The target site on this bacterial DUF3375 family protein poses a problem of mixed chemistry. Its helices present leucines and tryptophans close to arginines, while the adjoining loops offer polar side chains and backbone groups. A binder has to cover the nonpolar surface without stranding the polar groups away from water or a bonding partner.

Target sequence: MALDYTTLDILRQNHPAWRLLRAQHAPLVASFLHRVFIVPNVRILSQADLVEALEDELFALRQQQGADLFPGTAQNYLNDWADNEKGWLRKFYPEGTDEPHFDLTAATEKALSWLEGLTE

Starting minibinder, 87 residues: SFNFSLDELIELAKEKFSKFIEKMKKEDKKKLEEAKKLFNELVEKQEKERTKKAQNKIIFVILQLEGQLDDDKAEVVNLILALKMLL

Predicted structure:
């Protein structure tokens, strides 16, 4: 496949890793998901644990950068990131529980690995 | 590895950044000046460093600028956060 502008433009619109890297909220998405999944080497988190952790992150960022920053709720963001259009999280229900759990998609793992190389 | 040189990537980033500033010219002037300062600082650091990491930082800035140019609801503060993440 030739790497020309038209081909790259199609990839940037359709691949979840590209969508993350160009997303307006990429600093929030990448730093948070890296901190709760990658740094502690955690593969799966319950919705309750993720909501609590993201609420803490949003609170800290709003204190640092402004109260109006990231106007959505933690639950809204998690649902959005797991939406098929985003494809950054996978939402599922483990056997024996009715509580949603989340893990990273392969695309997100690739994007976070690349970004990690930039910021270390 | 990409065939683009760091200098070519920086010129593209500057072009995209100029379009971004024009698009956002009605926003808070203080935020726009902060974005300009951070962008210039980042570019100067990468021009001096000239590593593969420096190239990749510029590539990320280009991706962020393209995403924001395509977004009708873009806000300057989010580009500021992305630039700060790389500095």
């Amino acid at each position: 496949m030739a790497l020309d502008y038209t081909t790259l433009d199609i990839l940037r619109q359709n691949h979840p890793a590209w969508r993350l890297l160009r997303a307006q909220h990429a600093p929030l998405v990448a730093s948070f998901l890296h901190r709760v999944f990658i740094v502690p080497n955690v593969r799966i988190l319950s919705q309750a644990d993720l909501v609590e952790a993201l609420e803490d992150e949003l609170f800290a960022l709003r204190q640092q950068q402004g109260a109006d920053l990231f106007p959505g709720t933690a639950q809204n963001y998690l649902n959005d990131w797991a939406d098929n259009e985003k494809g950054w999280l996978r939402k599922f229900y483990p056997e024996g529980t009715d509580e949603p759990h989340f893990d990273l998609t392969a695309a997100t793992e690739k994007a976070l690995s690349w970004l990690e190389g930039l910021t270390e | 590895s990409f065939n683009f040189s760091l200098d070519e990537l920086i010129e593209l980033a500057k072009e995209k950044f100029s379009k971004f500033i024009e698009k956002m010219k009605k926003e808070d002037k203080k935020k726009l000046e902060e974005a300009k300062k951070l962008f210039n600082e980042l570019v100067e650091k990468q021009e001096k460093e000239r590593t593969k990491k420096a190239q990749n930082k510029i590539i990320f800035v280009i991706l962020q600028l393209e995403g924001q140019l395509d977004d009708d609801k873009a806000e300057v503060v989010n580009l500021i956060l992305a630039l700060k993440m790389l500095l």

All structures and effects on binding described here are computational predictions, and none is measured.

In the starting design, binder helix 3 lies across target Trp18, Leu21, Trp114 and Leu118 and makes polar contacts around Arg22. The following loop and helix 4 meet target Gln24, Pro27 and the region around Leu69. Each variant is made from and compared with the reference, the best design so far, which is initially the starting design.

## Variant 1

Asp70Glu/Glu75Asn leaves predicted affinity about the same. In binder helix 3, the longer Glu70 preserves the negative charge and the salt bridge to target Arg22. In the loop, Asn75 keeps the backbone hydrogen bond to target Gln24 and adds contact with Leu69, without a net benefit. The reference is unchanged.

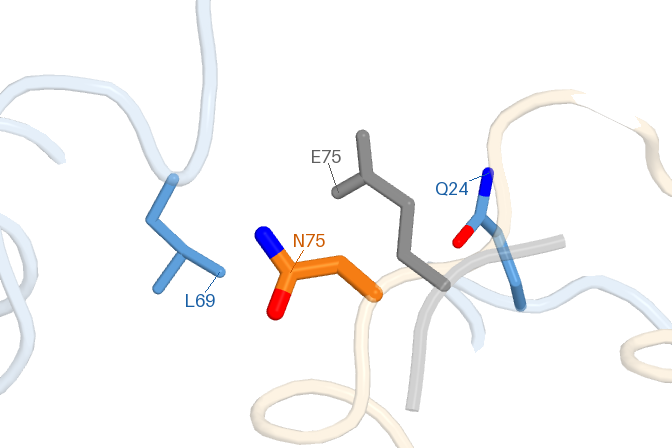
Glu75Asn beside target Gln24 and Leu69, with the old side chain in gray, the new one in orange and target residues in blue. Each close-up shows one of several predicted models, with close polar atoms joined by dashes; a bond that most other predictions lack is treated as absent in the text.

## Variant 2

With Lys57Glu/Glu66Ala/Asn78Gln, predicted affinity falls sharply. In the reference, binder Lys57 rests on target Leu118, the Glu66 backbone bonds to target Arg22, and Asn78 in helix 4 hydrogen-bonds to target Gln24. The variant cannot be placed reliably, so its contacts are unknown. A longer amide at position 78 may fit poorly, but either charge change could also matter.

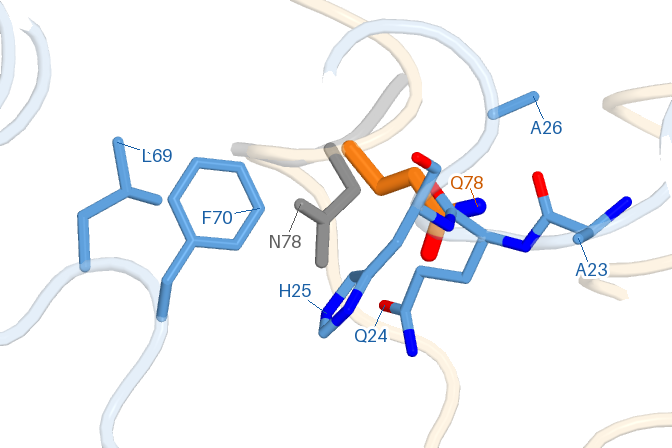
Asn78Gln overlaid on the reference pose, near target Gln24, His25, Leu69 and Phe70.

## Variant 3

Phe60Tyr/Glu66Gln/Leu86Ser is expected to reduce affinity greatly, and yields no dependable binding geometry. Binder Phe60, in helix 3, sits among target Leu21, Trp114, Leu115 and Leu118, and Leu86 reaches Leu118 from helix 4. Hydroxyl groups may be costly to bury in this nonpolar patch, although their effect cannot be separated from that of neutralizing Glu66.

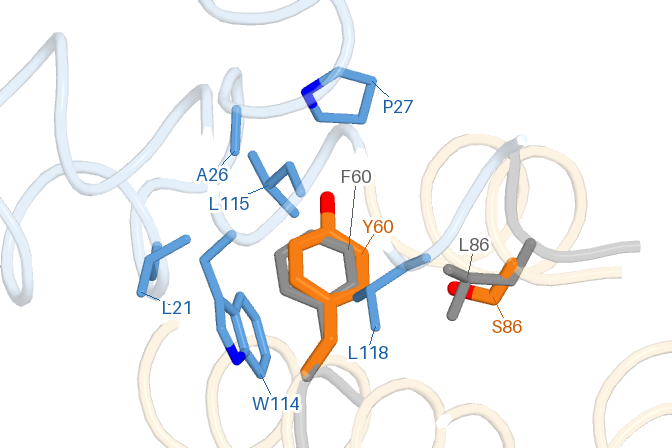
Phe60Tyr and Leu86Ser on the reference pose, with target Leu21, Pro27, Trp114, Leu115 and Leu118.

## Variant 4

The Glu66Lys/Glu75Ser variant is expected to be a much weaker binder. The original glutamates bond through their backbones to target Arg22 and Gln24, respectively. New side chains could in principle preserve such bonds, yet no credible complex emerges. One possible reason is that a more positive binder surface suits the target's arginines poorly.

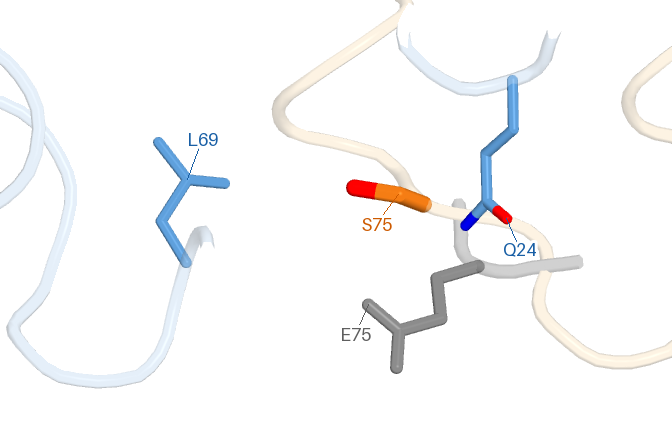
Glu75Ser with target Gln24 and Leu69.

## Variant 5

For Gln68Glu/Glu75Asp/Asn78Asp, predicted affinity is far lower. These binder positions, in helix 3, the loop and helix 4, all touch target Gln24 in the reference; their placement in the variant is uncertain. Carboxylates gathered around one glutamine may repel each other, and unlike amides they cannot donate hydrogen bonds.

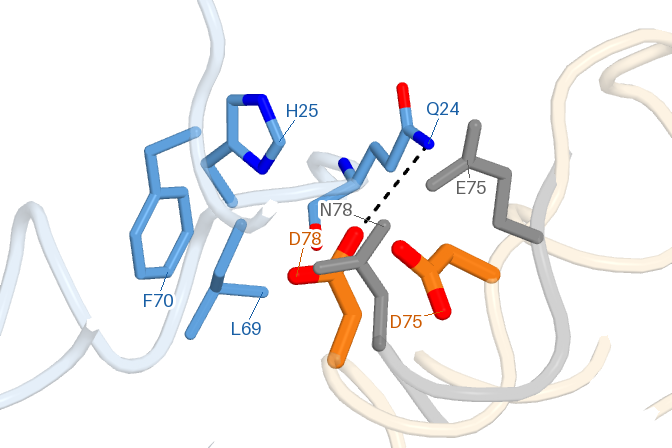
Asn78Asp and Glu75Asp near target Gln24, His25, Leu69 and Phe70.

## Variant 6

Lys57Trp/Asn78Ala/Met85Asn makes the modelled interaction much weaker, with no well-defined arrangement of the partners. Alanine cannot make the side-chain hydrogen bond to target Gln24, and asparagine is a shorter, more polar cover for target Pro27 than methionine. Either loss could contribute, as could the bulk of tryptophan beside target Leu118.

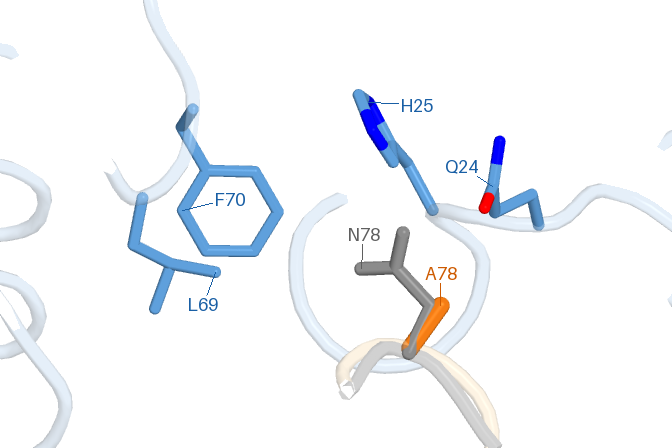
Asn78Ala superimposed on the reference pose, with target Gln24, His25, Leu69 and Phe70.

## Variant 7

Leu63Asp/Leu81Asp/Lys84Arg is expected to reduce affinity severely. In the reference, binder Leu63 lies against target Trp18, Leu21 and Arg22, and binder Leu81 against target Pro27, Gln65 and Phe70, while Lys84 only grazes Gln65. The variant's orientation is unresolved, but putting charges in place of two packed leucines probably sacrifices hydrophobic contact and adds a desolvation cost.

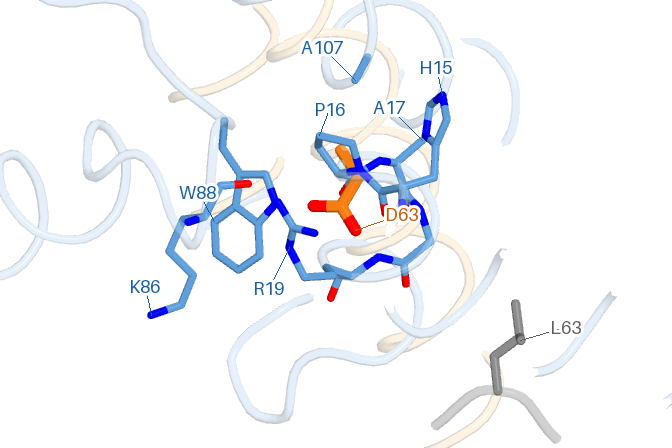
Leu63Asp overlaid on the reference pose, with target residues including His15, Trp18 and Arg19.

## Variant 8

With Phe60Thr/Asp70Trp/Glu75Ala, the modelled interaction gets far weaker, and the binder has no trustworthy position. Threonine is probably too small to replace phenylalanine between target Leu21 and Trp114, and tryptophan at binder position 70 cannot form the salt bridge to target Arg22. The share of each mutation is unknown.

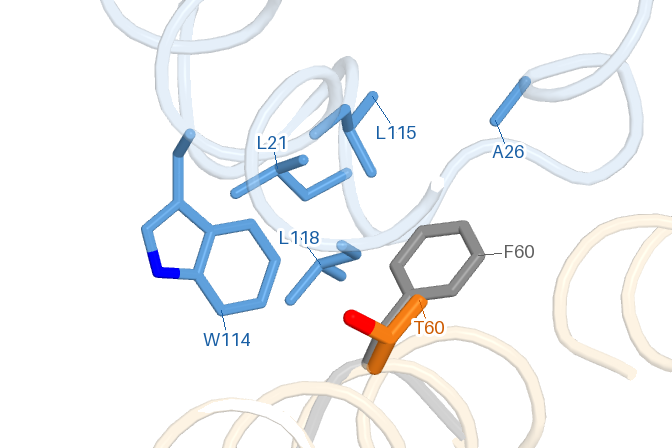
Phe60Thr on the reference pose, among target Leu21, Trp114, Leu115 and Leu118.

## Variant 9

Predicted affinity falls steeply for Glu66Asn/Gln68Ser/Asn78Gln, and no new contacts can be assigned. The binder loses a negative charge near target Arg22, while its side chains against target Gln24 become shorter at position 68 and longer at 78. All the replacements are polar, which suggests that polarity alone is insufficient and that reach or charge matters.

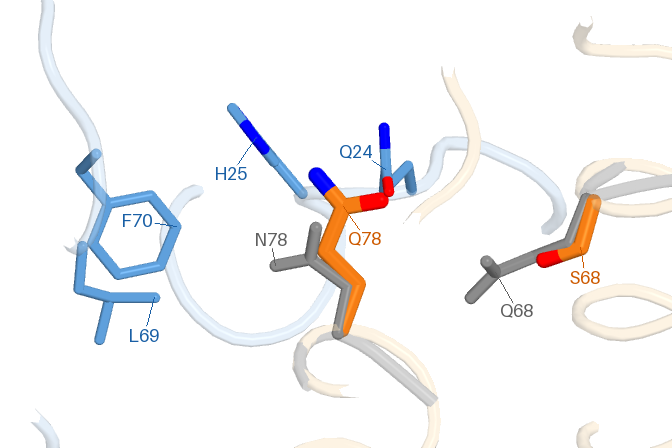
Asn78Gln and Gln68Ser laid over the reference pose, near target Gln24, His25, Leu69 and Phe70.

## Variant 10

Lys26Gly/Gln68His/Asp70Glu is expected to enhance affinity greatly. Binder His68 lies against target Gln24 as glutamine did, Glu70 retains the salt bridge to target Arg22, and loop position 26 has no persistent target contact before or after. These contacts do not explain the gain. Since Asp70Glu is part of the neutral variant 1, the histidine ring or the glycine's backbone freedom may contribute, but neither is tested alone. This variant becomes the reference.

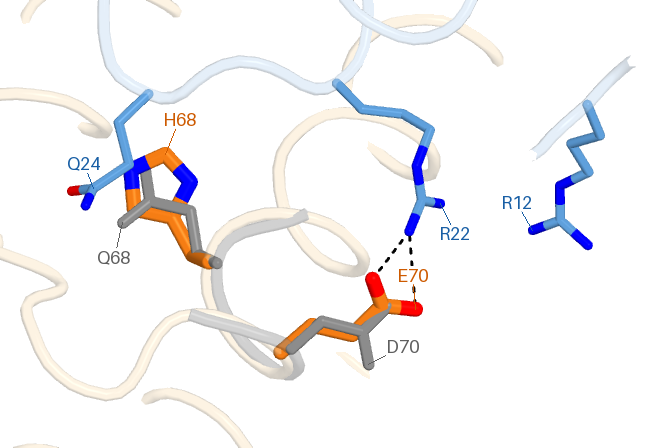
Asp70Glu and Gln68His with target Arg12, Arg22 and Gln24.

## Variant 11

With Phe2Asn/Glu75Asn/Val76Pro, predicted affinity rises. Binder Asn75 keeps the backbone bond to target Gln24 and gains contact with Leu69, while binder Leu81 loses target Gln65 and Phe70. Positions 2 and 76 make no steady contact in either design. Proline may stabilize the start of helix 4 and position the preceding loop, which could explain the contrast with variant 1. All three mutations are carried forward.

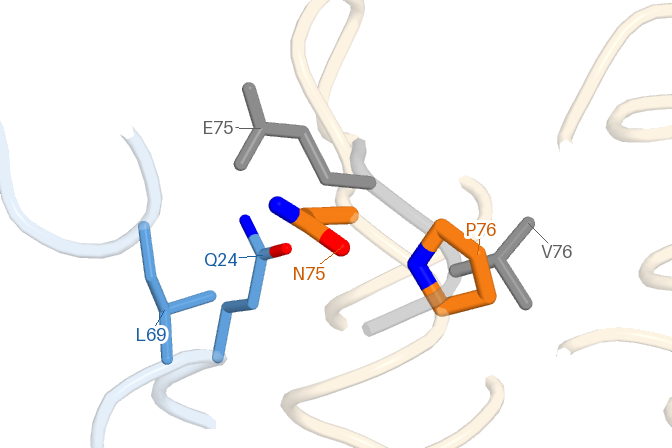
Glu75Asn and Val76Pro near target Gln24 and Leu69.

## Variant 12

The Lys19Glu/Asn56Asp/Ala82Thr variant is expected to be a weaker binder. In helix 3, Asp56 touches target Trp114 and Leu118, whereas Asn56 in the reference touches only Trp114. Binder position 19, in helix 1, has no lasting target contact, and position 82 still just brushes target Pro27. The contacts leave the loss unexplained, and the reference stands.

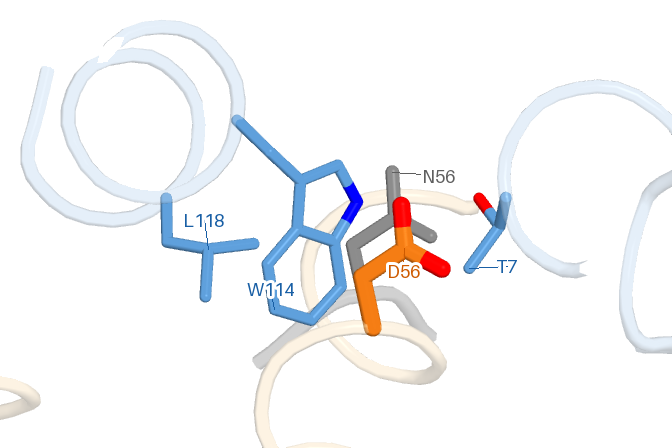
Asn56Asp with target Thr7, Trp114 and Leu118.

## Variant 13

Glu66Lys/Leu81Ile/Ala82Tyr gives a far lower predicted affinity and no reliable complex. In the current reference, binder Glu66 forms salt bridges with target Arg12 and Arg22, so lysine plausibly turns attraction into repulsion. The branched Ile81 and bulky Tyr82 may also fit poorly beside target Pro27.

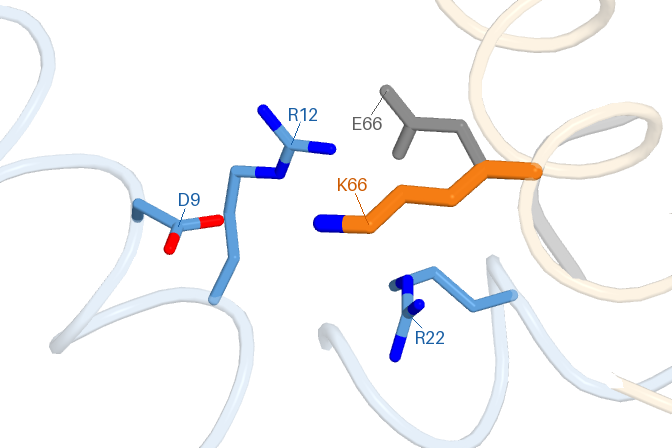
Glu66Lys overlaid on the reference pose, with target Asp9, Arg12 and Arg22.

## Variant 14

Lys53Met/Phe60Leu/Asn78Leu is expected to reduce affinity substantially. Binder Met53 keeps target Leu118 and adds Glu120, while the smaller Leu60 loses target Leu115. Leu78 touches target Gln24, His25, Leu69 and Phe70 but gives up the hydrogen bond to Gln24, which gains a bond from binder His68 and contact with binder Asp71. The added contacts apparently fail to offset the loss of the aromatic ring, the amide or the lysine charge.

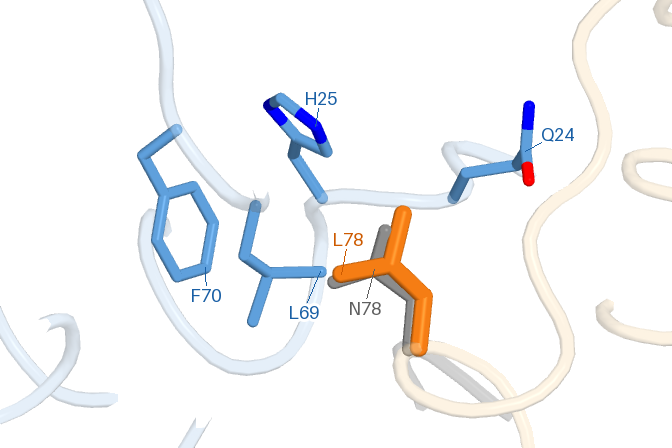
Asn78Leu among target Gln24, His25, Leu69 and Phe70.

## Variant 15

With Asn56Asp/Phe60Trp, the modelled interaction gets stronger. Binder Trp60 retains contact with target Leu21, Trp114 and Leu115 and adds a hydrogen bond to the Leu21 backbone. It no longer touches target Leu118, which Asp56 now reaches alongside Trp114. Indole seems well suited here because it combines a broad nonpolar face with an NH donor. Asn56Asp also occurs in the unfavorable variant 12, hinting at a role for tryptophan without isolating it. Both mutations enter the reference.

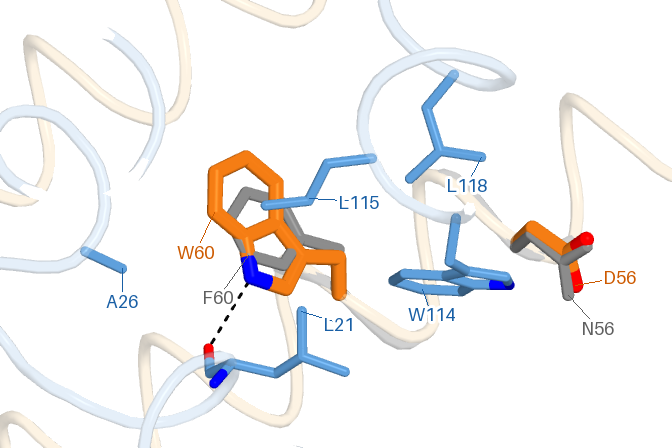
Phe60Trp and Asn56Asp with target Leu21, Trp114, Leu115 and Leu118.

## Variant 16

Predicted affinity is lower for Lys31Trp/Glu70Asp/Asn75Thr. Position 31, in binder helix 2, remains at the fringe of target Gln65, and Asp70 keeps the salt bridge to target Arg22. Thr75 preserves the backbone bond to target Gln24 but loses Leu69, and binder Val77 loses Gln65. Looser packing around this binder loop may account for the decline.

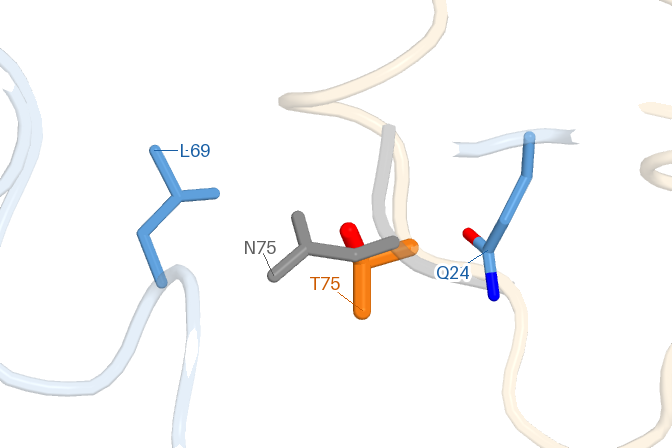
Asn75Thr beside target Gln24 and Leu69.

## Variant 17

Leu63Tyr/Asn75Gly is expected to give a much weaker binder, whose placement is uncertain. Tyrosine may be too large for the space that binder Leu63 occupies against target Trp18 and Arg22. Glycine removes the side chain next to target Leu69 and may loosen the binder loop. Neither mutation is kept.

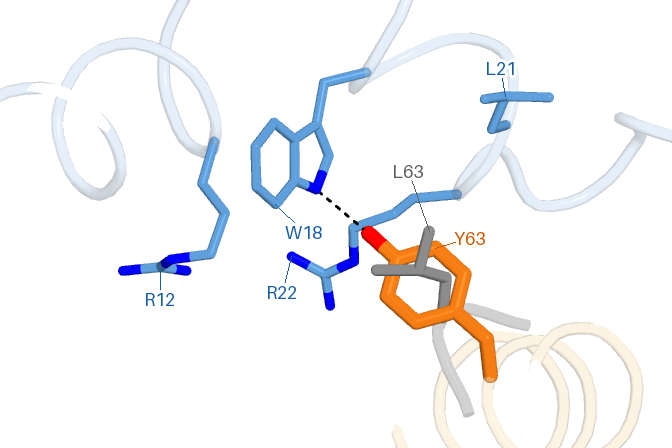
Leu63Tyr with target Arg12, Trp18, Leu21 and Arg22.

## Final design and site preferences

The best design is variant 15, whose predicted affinity is far higher than that of the starting design. It carries Phe2Asn/Lys26Gly/Asn56Asp/Phe60Trp/Gln68His/Asp70Glu/Glu75Asn/Val76Pro, and its interface is modelled with confidence.

Final sequence: SNNFSLDELIELAKEKFSKFIEKMKGEDKKKLEEAKKLFNELVEKQEKERTKKAQDKIIWVILQLEGHLEDDKANPVNLILALKMLL

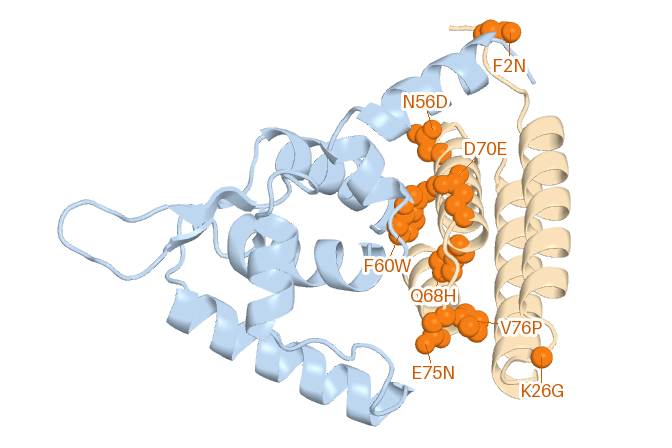
The final complex, with the target in pale blue, the binder in pale orange and side chains that differ from the start as orange spheres.

Because every variant combines mutations, preferences at single positions are inferences. On binder helix 3, the predictions favor a large aromatic at position 60, preferably tryptophan, which contacts target Leu21, Trp114 and Leu115 and bonds to the Leu21 backbone. Leucine at 63 covers target Trp18, Gln64 bonds to the target backbone, and binder Lys53, Asp56, Lys57 and Leu86 surround target Leu118. Acidic residues are favored opposite the arginines: in the final design, Glu66 pairs with target Arg12 and bonds to Tyr5, while Glu70 pairs with target Arg22.

Around target Gln24, the predictions favor a close polar fit from binder His68, Asp71, Asn75 and Asn78. Helix 4 supplies nonpolar cover, with Val77 on target Gln65 and Leu69, and Leu81 and Met85 on target Pro27. Binder Gly26 and Pro76 may help indirectly through backbone shape.

The changes to avoid are those that accompany large predicted losses: a smaller side chain at binder position 60, charge or extra bulk at 63, loss of the acid at 66 or 70, replacement of Asn78, and polar or charged residues at 81, 85 or 86.